Our target was a poly-beta-hydroxybutyrate-responsive repressor from Actinomycetes, possibly just one domain of it.

The target sequence: MCGNEVRGMLRPFLLLLIHQRPDHGYELIERLADMGVADVEPGHAYRVLRSMERERLLTSSWVPSDSGPARRRYELTPEGLAELRARMSGLARFGTVLDSFLVLWKEHSELSRR

The starting design, an 82-residue minibinder: SEEEARRIAREFAGYFLDYVFGEGSREDVVAFLRRNIDAIRRNRERIIEFAREPFRKLGVSEYLFRELIRILEEVEREAAAQ

The two are predicted to dock like this:
């Protein structure tokens, strides 16, 4: 079962990947899966991308390809970058809390293994 | 080559999934296939095998994979008629 935390993170995850490198919708979804976000239904991820474009957080353009027709590529707008930065403070805070609980779990598990 | 087959398969899956989820067009899938049909014919089975990997990885249905194959078959029939 995918946690609500992962679904709630999809927007900042996509903004971060696009900030790192502008890319096509399919490649962004594949990159999410490679980072361990494999529970995200592809149709949902595509809808989130389209929603963020409608909100002017992203823009897209048709980019030439060596082996086929132009493909749609997403890039951050200045508004998208501002949104990413605003979300990163919350993401960092969540990560700090999560790390504290994982350290507690690790300490309990290591005592159990001894 | 195996690298060429993987690249073509990845691009084919990409054009198709973009189309299915509203980010691209069916015409672009067909145009990609037409441009690469000779290479696809030389490595058909390997390209189909490699194209299935993203569908498995991303949890995309077998129904949609069969649609991808149906478009490939359409272009193959078109090419054979010429």
């Amino acid at each position: 079962m995918c946690g609500n935390e992962v679904r709630g993170m999809l927007r900042p995850f996509l903004l971060l990947l696009i900030h790192q490198r502008p890319d096509h919708g399919y490649e962004l979804i594949e990159r999410l899966a490679d980072m361990g976000v494999a529970d995200v239904e592809p149709g949902h991820a595509y809808r989130v991308l389209r929603s963020m474009e409608r909100e002017r957080l992203l823009t897209s353009s048709w980019v030439p390809s060596d082996s086929g027709p132009a493909r749609r590529r997403y890039e951050l707008t200045p508004e998208g970058l501002a949104e990413l930065r605003a979300r990163m403070s919350g993401l960092a805070r969540f990560g700090t809390v999560l790390d504290s609980f994982l350290v507690l779990w690790k300490e309990h598990s290591e005592l159990s293994r001894r | 080559s195996e690298e060429e087959a993987r690249r073509i398969a990845r691009e084919f899956a990409g054009y198709f999934l973009d189309y299915v989820f509203g980010e691209g067009s069916r015409e672009d899938v067909v145009a990609f296939l037409r441009r690469n049909i000779d290479a696809i014919r030389r490595n058909r089975e390997r390209i189909i095998e490699f194209a299935r990997e993203p569908f498995r990885k991303l949890g995309v249905s077998e129904y949609l994979f069969r649609e991808l194959i149906r478009i490939l078959e359409e272009v193959e029939r078109e090419a054979a008629a010429q």

The site spanned target helices carrying Y26, I29, E30, Y46 and R50, strands carrying R71, R72 and Y74, and a loop running through S67, G68 and P69. The binder met it with its first two helices and the loop between them. Every structure and binding effect here was predicted, and none was measured.

Each round mutated the best design so far, which I'll call the baseline. Mutations always refer to the binder.

Round one paired F21I with K57Q, which seemed to strongly disfavor complex formation in the model. F21, in the first helix, had rested against the target's P42, G43 and Y46, while K57, in the second, had formed salt bridges with its E30 and D34. The variant could not be placed reliably. Losing either the aromatic ring or the charge might have been responsible.

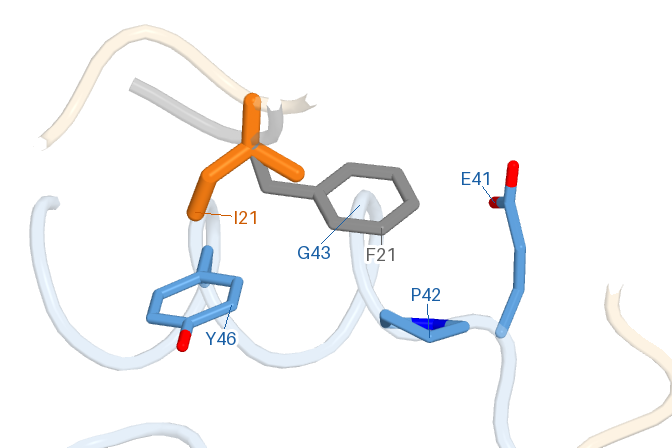
F21I beside target E41, P42, G43 and Y46, with the old side chain gray, the new one orange and target residues blue. Only one of the repeated predictions is pictured each time, with dashes for its possible hydrogen bonds; some don't hold up in repeat predictions, and the text doesn't count them.

Round two tried E11D, and the predicted consequence for binding was essentially no difference. The shorter acid in the first helix still hydrogen bonded to the target's S67, so either length apparently served. The binder's Y15 added a hydrogen bond to target S65 without evident benefit, and the baseline stayed.

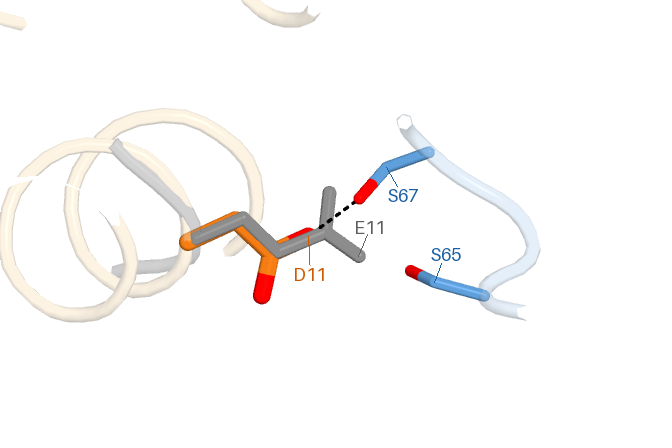
E11D with target S65 and S67.

In round three, the L17I and K57L variant was expected to bind less tightly than the baseline. Isoleucine in the first helix lay against the target's Y26, as leucine had. L57 kept the contact with target A33 but gave up the salt bridges to E30 and D34. Those seemed the likelier cost, though the mutations were not separated.

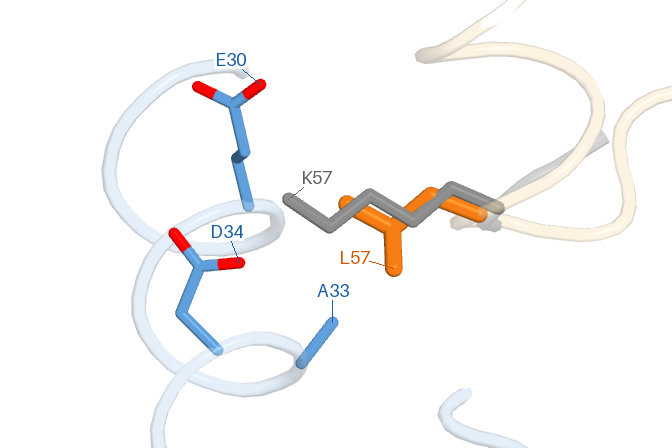
K57L with target E30, A33 and D34.

Round four brought G24S and K57E, and the binder was now predicted to bind less readily. Position 24, in the connecting loop, only grazed the target's W62 with either residue. E57, however, put a negative charge near target E30, plausibly turning attraction into repulsion. The binder's P54 also left target Y26, while its L58 reached P42.

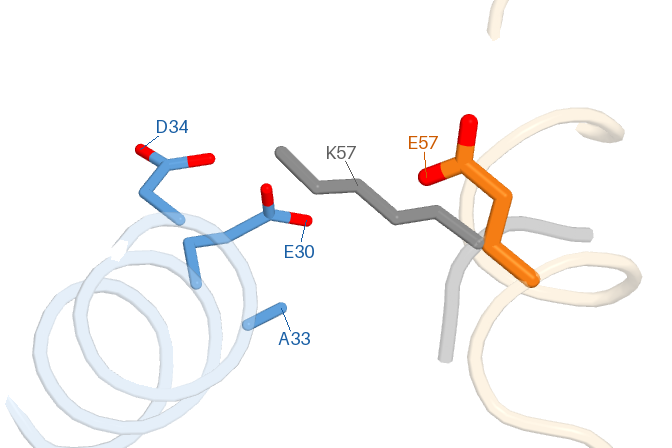
K57E with target E30, A33 and D34.

In round five, F21W with F32D seemed to weigh heavily against the modelled complex, and no trustworthy arrangement emerged. Tryptophan may have been too bulky for the surface at target P42, G43 and Y46. Equally, aspartate put a charge in the second helix where phenylalanine had leaned on target S67. Either could explain the result.

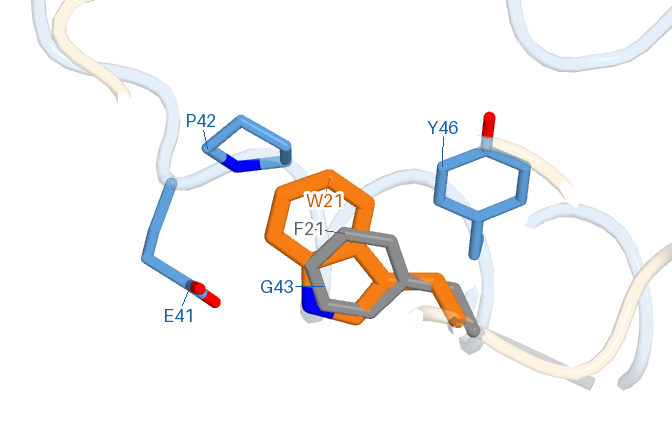
F21W with target E41, P42, G43 and Y46.

Round six tested D18L alone, and the predicted consequence was a large loss. From the first helix, D18 had hydrogen bonded to the target's Y26 backbone and to Y46, and formed a salt bridge with R71. Leucine is similar in shape but can do none of that, which probably explains why the binder found no dependable placement.

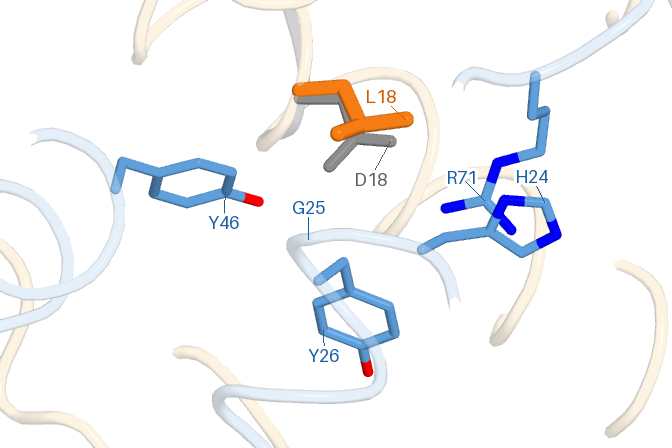
D18L laid onto the earlier design's pose, with target H24, G25, Y26, Y46 and R71.

Round seven's variant, F32Q with L58V, was expected to bind less tightly. Both lay in the second helix. Q32 touched the target's G68 instead of S67, V58 still met I29, and the binder's Y15 gained a hydrogen bond to target S65. Little vanished outright, so reduced hydrophobic bulk at either position is only a tentative explanation.

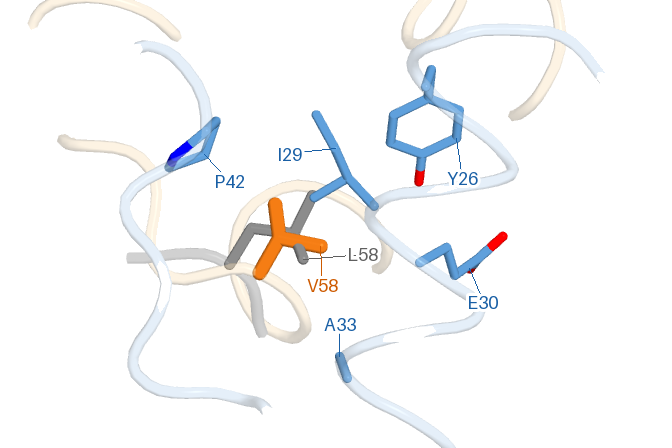
L58V with target Y26, I29, E30, A33 and P42.

With A31K and L58E in round eight, the binder was predicted to bind far less readily. These second-helix residues had made nonpolar contacts, A31 with the target's P69 and L58 with its I29. Charges suit such partners poorly, and E58 might also have been repelled by target E30, but with no credible complex to inspect, the cause remained open.

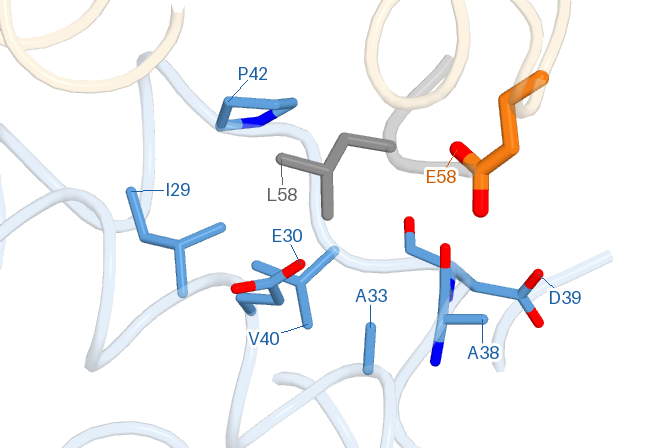
L58E laid onto the earlier design's pose, with target I29, E30, A33, A38, D39, V40 and P42.

Round nine tried D18I, which seemed to sharply disfavor complex formation, leaving the computed placement unreliable. Like leucine, isoleucine offered no polar group to the target's Y26 backbone, Y46 or R71. With differently branched hydrophobes faring alike, the missing carboxylate looked like the common cause.

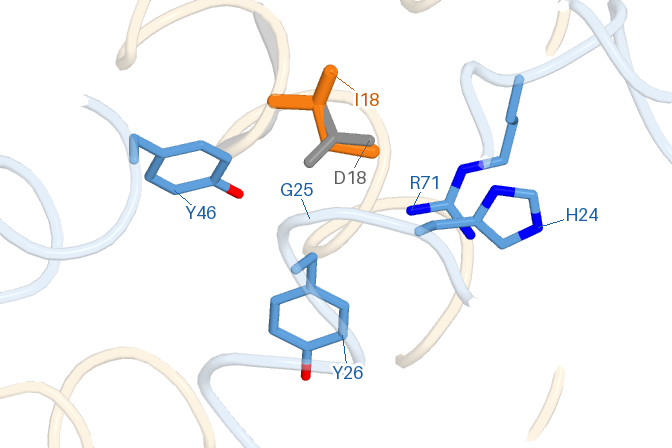
D18I laid onto the earlier design's pose, with target H24, G25, Y26, Y46 and R71.

Round ten made E23V in the connecting loop, and the predicted consequence was a gain. Glutamate had touched the target's Y46, formed salt bridges with R50 and R72, and hydrogen bonded to Y74. Valine surrendered those polar links, nestled against Y46 and R50, and hydrogen bonded to R72 through its own backbone. Exposed salt bridges can be worth little, and perhaps a shorter side chain let the loop sit better. This became the baseline.

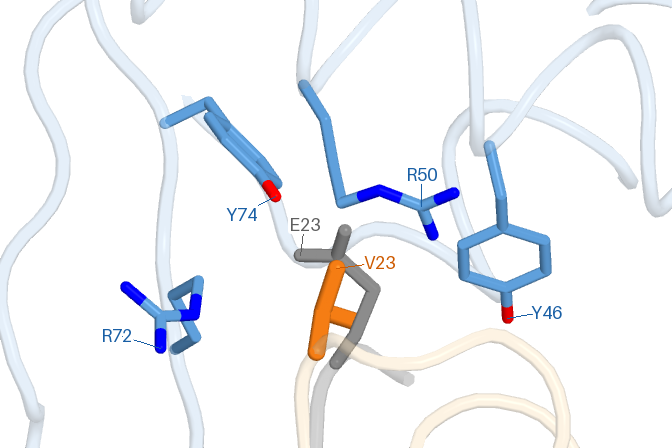
E23V with target Y46, R50, R72 and Y74.

In round eleven, the D28Q variant was expected to bind less tightly than that baseline. In the second helix, D28 had touched the target's P69. Glutamine kept that contact, reached W62 and hydrogen bonded to the A70 backbone. The contacts did not explain the decline, so be wary of assuming that more is better.

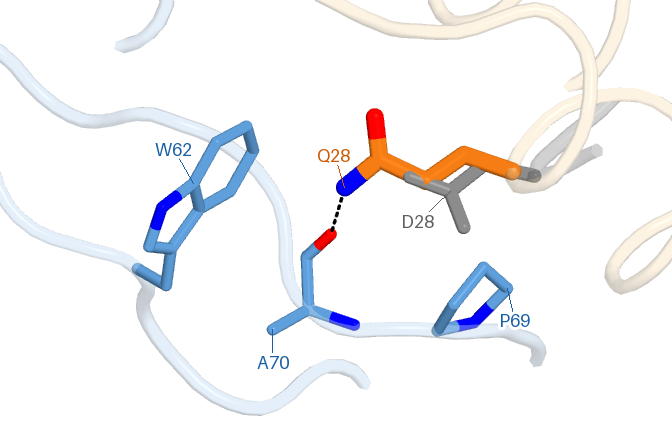
D28Q with target W62, P69 and A70.

Round twelve introduced Y15K, and the binder was predicted to bind much less readily, with no convincing docked position. The tyrosine, in the first helix, had lain across the target's G68, P69 and R71 and hydrogen bonded to the P69 backbone. Lysine removed that flat surface and would bring a positive charge near R71, and both effects probably hurt.

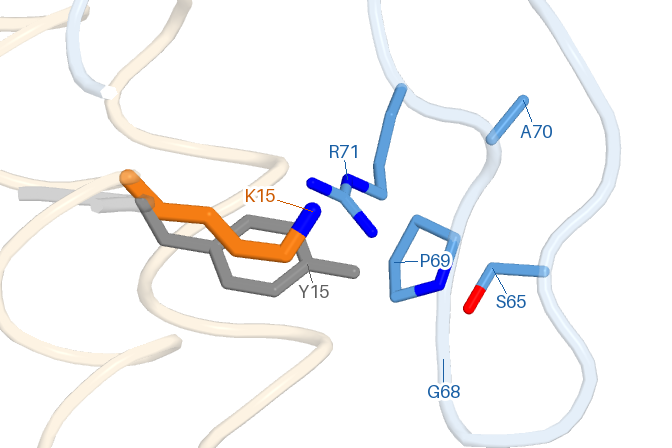
Y15K with target S65, G68, P69, A70 and R71.

In round thirteen, L17M with V23D seemed to favor the modelled complex. Methionine kept leucine's contact with the target's Y26. Aspartate retained the backbone hydrogen bond to target R72, lay against Y46 and Y74, and restored the R50 salt bridge and Y74 hydrogen bond. The binder's K57 also regained a salt bridge to target E30. A short acid may have combined valine's fit with glutamate's chemistry, but neither mutation was tested alone. Both were carried into the new baseline.

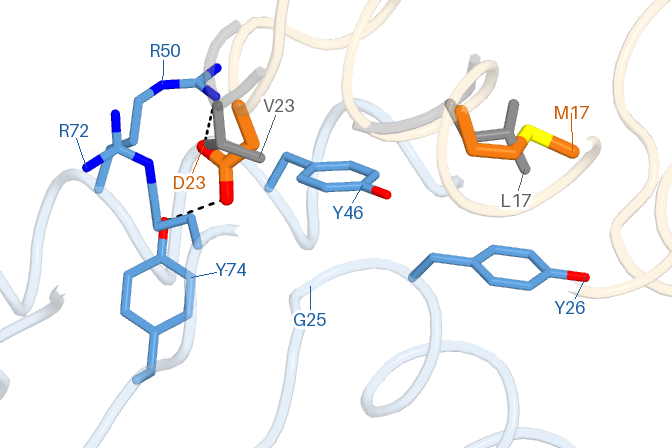
V23D and L17M with target G25, Y26, Y46, R50, R72 and Y74.

Round fourteen combined G14M and F21M in the first helix, and the predicted consequence was a loss. M14 pressed against the target's Y26 and R71, which glycine had scarcely reached. M21 kept phenylalanine's nonpolar partners but lost the backbone hydrogen bond to target R50. The binder's D18 lost its hydrogen bonds involving backbone at target Y26 and Y46, and K57 lost its bridge to E30. Added bulk at 14 or the missing ring at 21 may have shifted the helix.

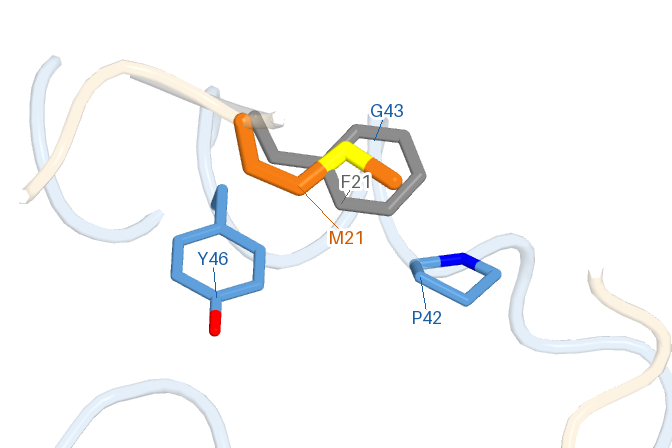
F21M with target P42, G43 and Y46.

Round fifteen's variant, G22D with D23F in the connecting loop, was expected to bind less tightly. Position 22 remained at the fringe of the target's R50. F23 spread over target Y46, L49, R50 and Y74 and kept the backbone bond to R72, but lost the R50 salt bridge and Y74 hydrogen bond. The binder's K57 again lost target E30. Since valine had managed without those polar links at 23, the ring's bulk, or losing a flexible glycine, may also have mattered.

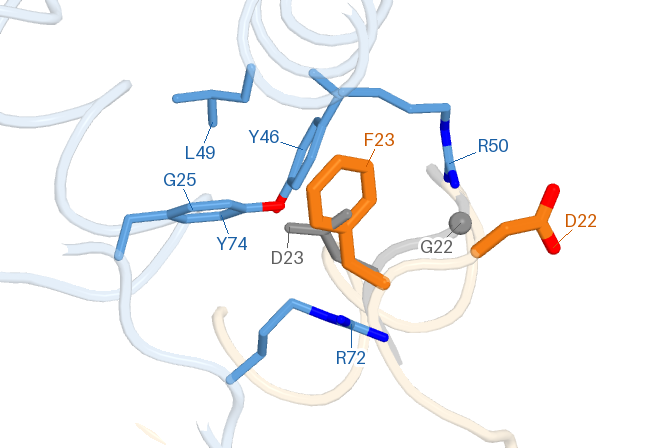
D23F and G22D with target G25, Y46, L49, R50, R72 and Y74.

With F32M in round sixteen, the binder was predicted to bind far less readily. Phenylalanine had rested on the target's S67, whereas methionine only brushed S67, G68 and P69. The binder's D18 lost the same bonds as in round fourteen, and F21 lost its backbone bond to target R50. New salt bridges from E11 to target R71 and D23 to target R72 did not compensate. The ring may have helped position the wider interface.

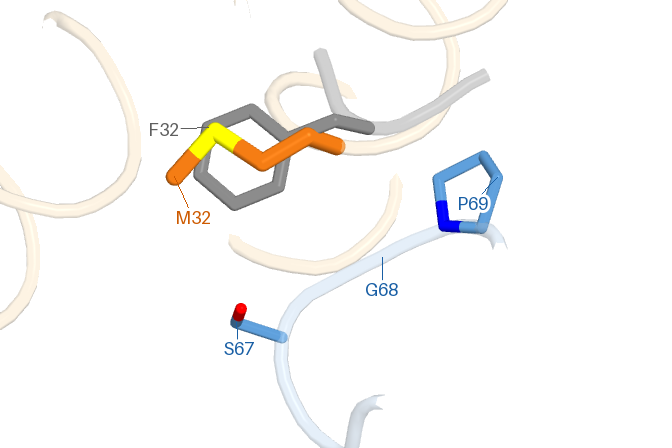
F32M with target S67, G68 and P69.

The best design overall was therefore the one from round thirteen, differing from the start by L17M and E23D. Its modelled interface was confident, and its predicted binding was far better than the starting design's.

The final sequence: SEEEARRIAREFAGYFMDYVFGDGSREDVVAFLRRNIDAIRRNRERIIEFAREPFRKLGVSEYLFRELIRILEEVEREAAAQ

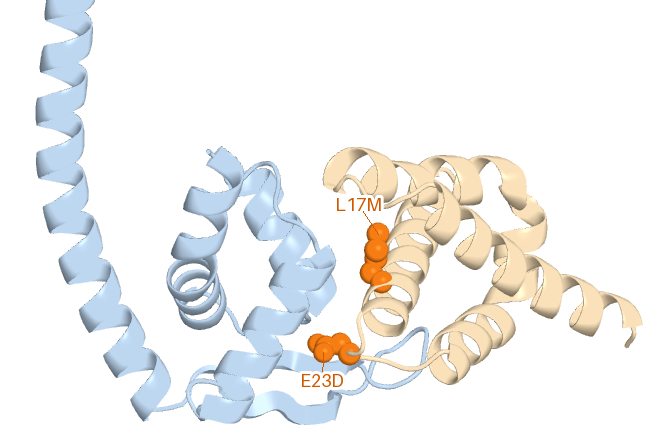
The whole final complex, with the target pale blue, the binder pale orange and the side chains that differ from the start as orange spheres.

So what did this target want from a binder? The predictions favored an aspartate at 18, facing the target's Y26 backbone, Y46 and R71, and aromatic rings at 15 and 32 against its S67 to P69 loop. Single mutations at each of these positions brought large predicted losses. At 23, they favored a compact residue, with aspartate in the best design, alongside methionine at 17 against target Y26. Either acid served at 11.

On the weaker evidence of paired mutations, they favored phenylalanine at 21 against target P42, G43 and Y46, lysine at 57 facing E30 and D34, and leucine at 58 against I29. They argued against hydrophobes at 18, lysine at 15, methionine at 32 and glutamine at 28, and less certainly against an acid at 57, charges at 31 or 58, and extra bulk at 14 or 23.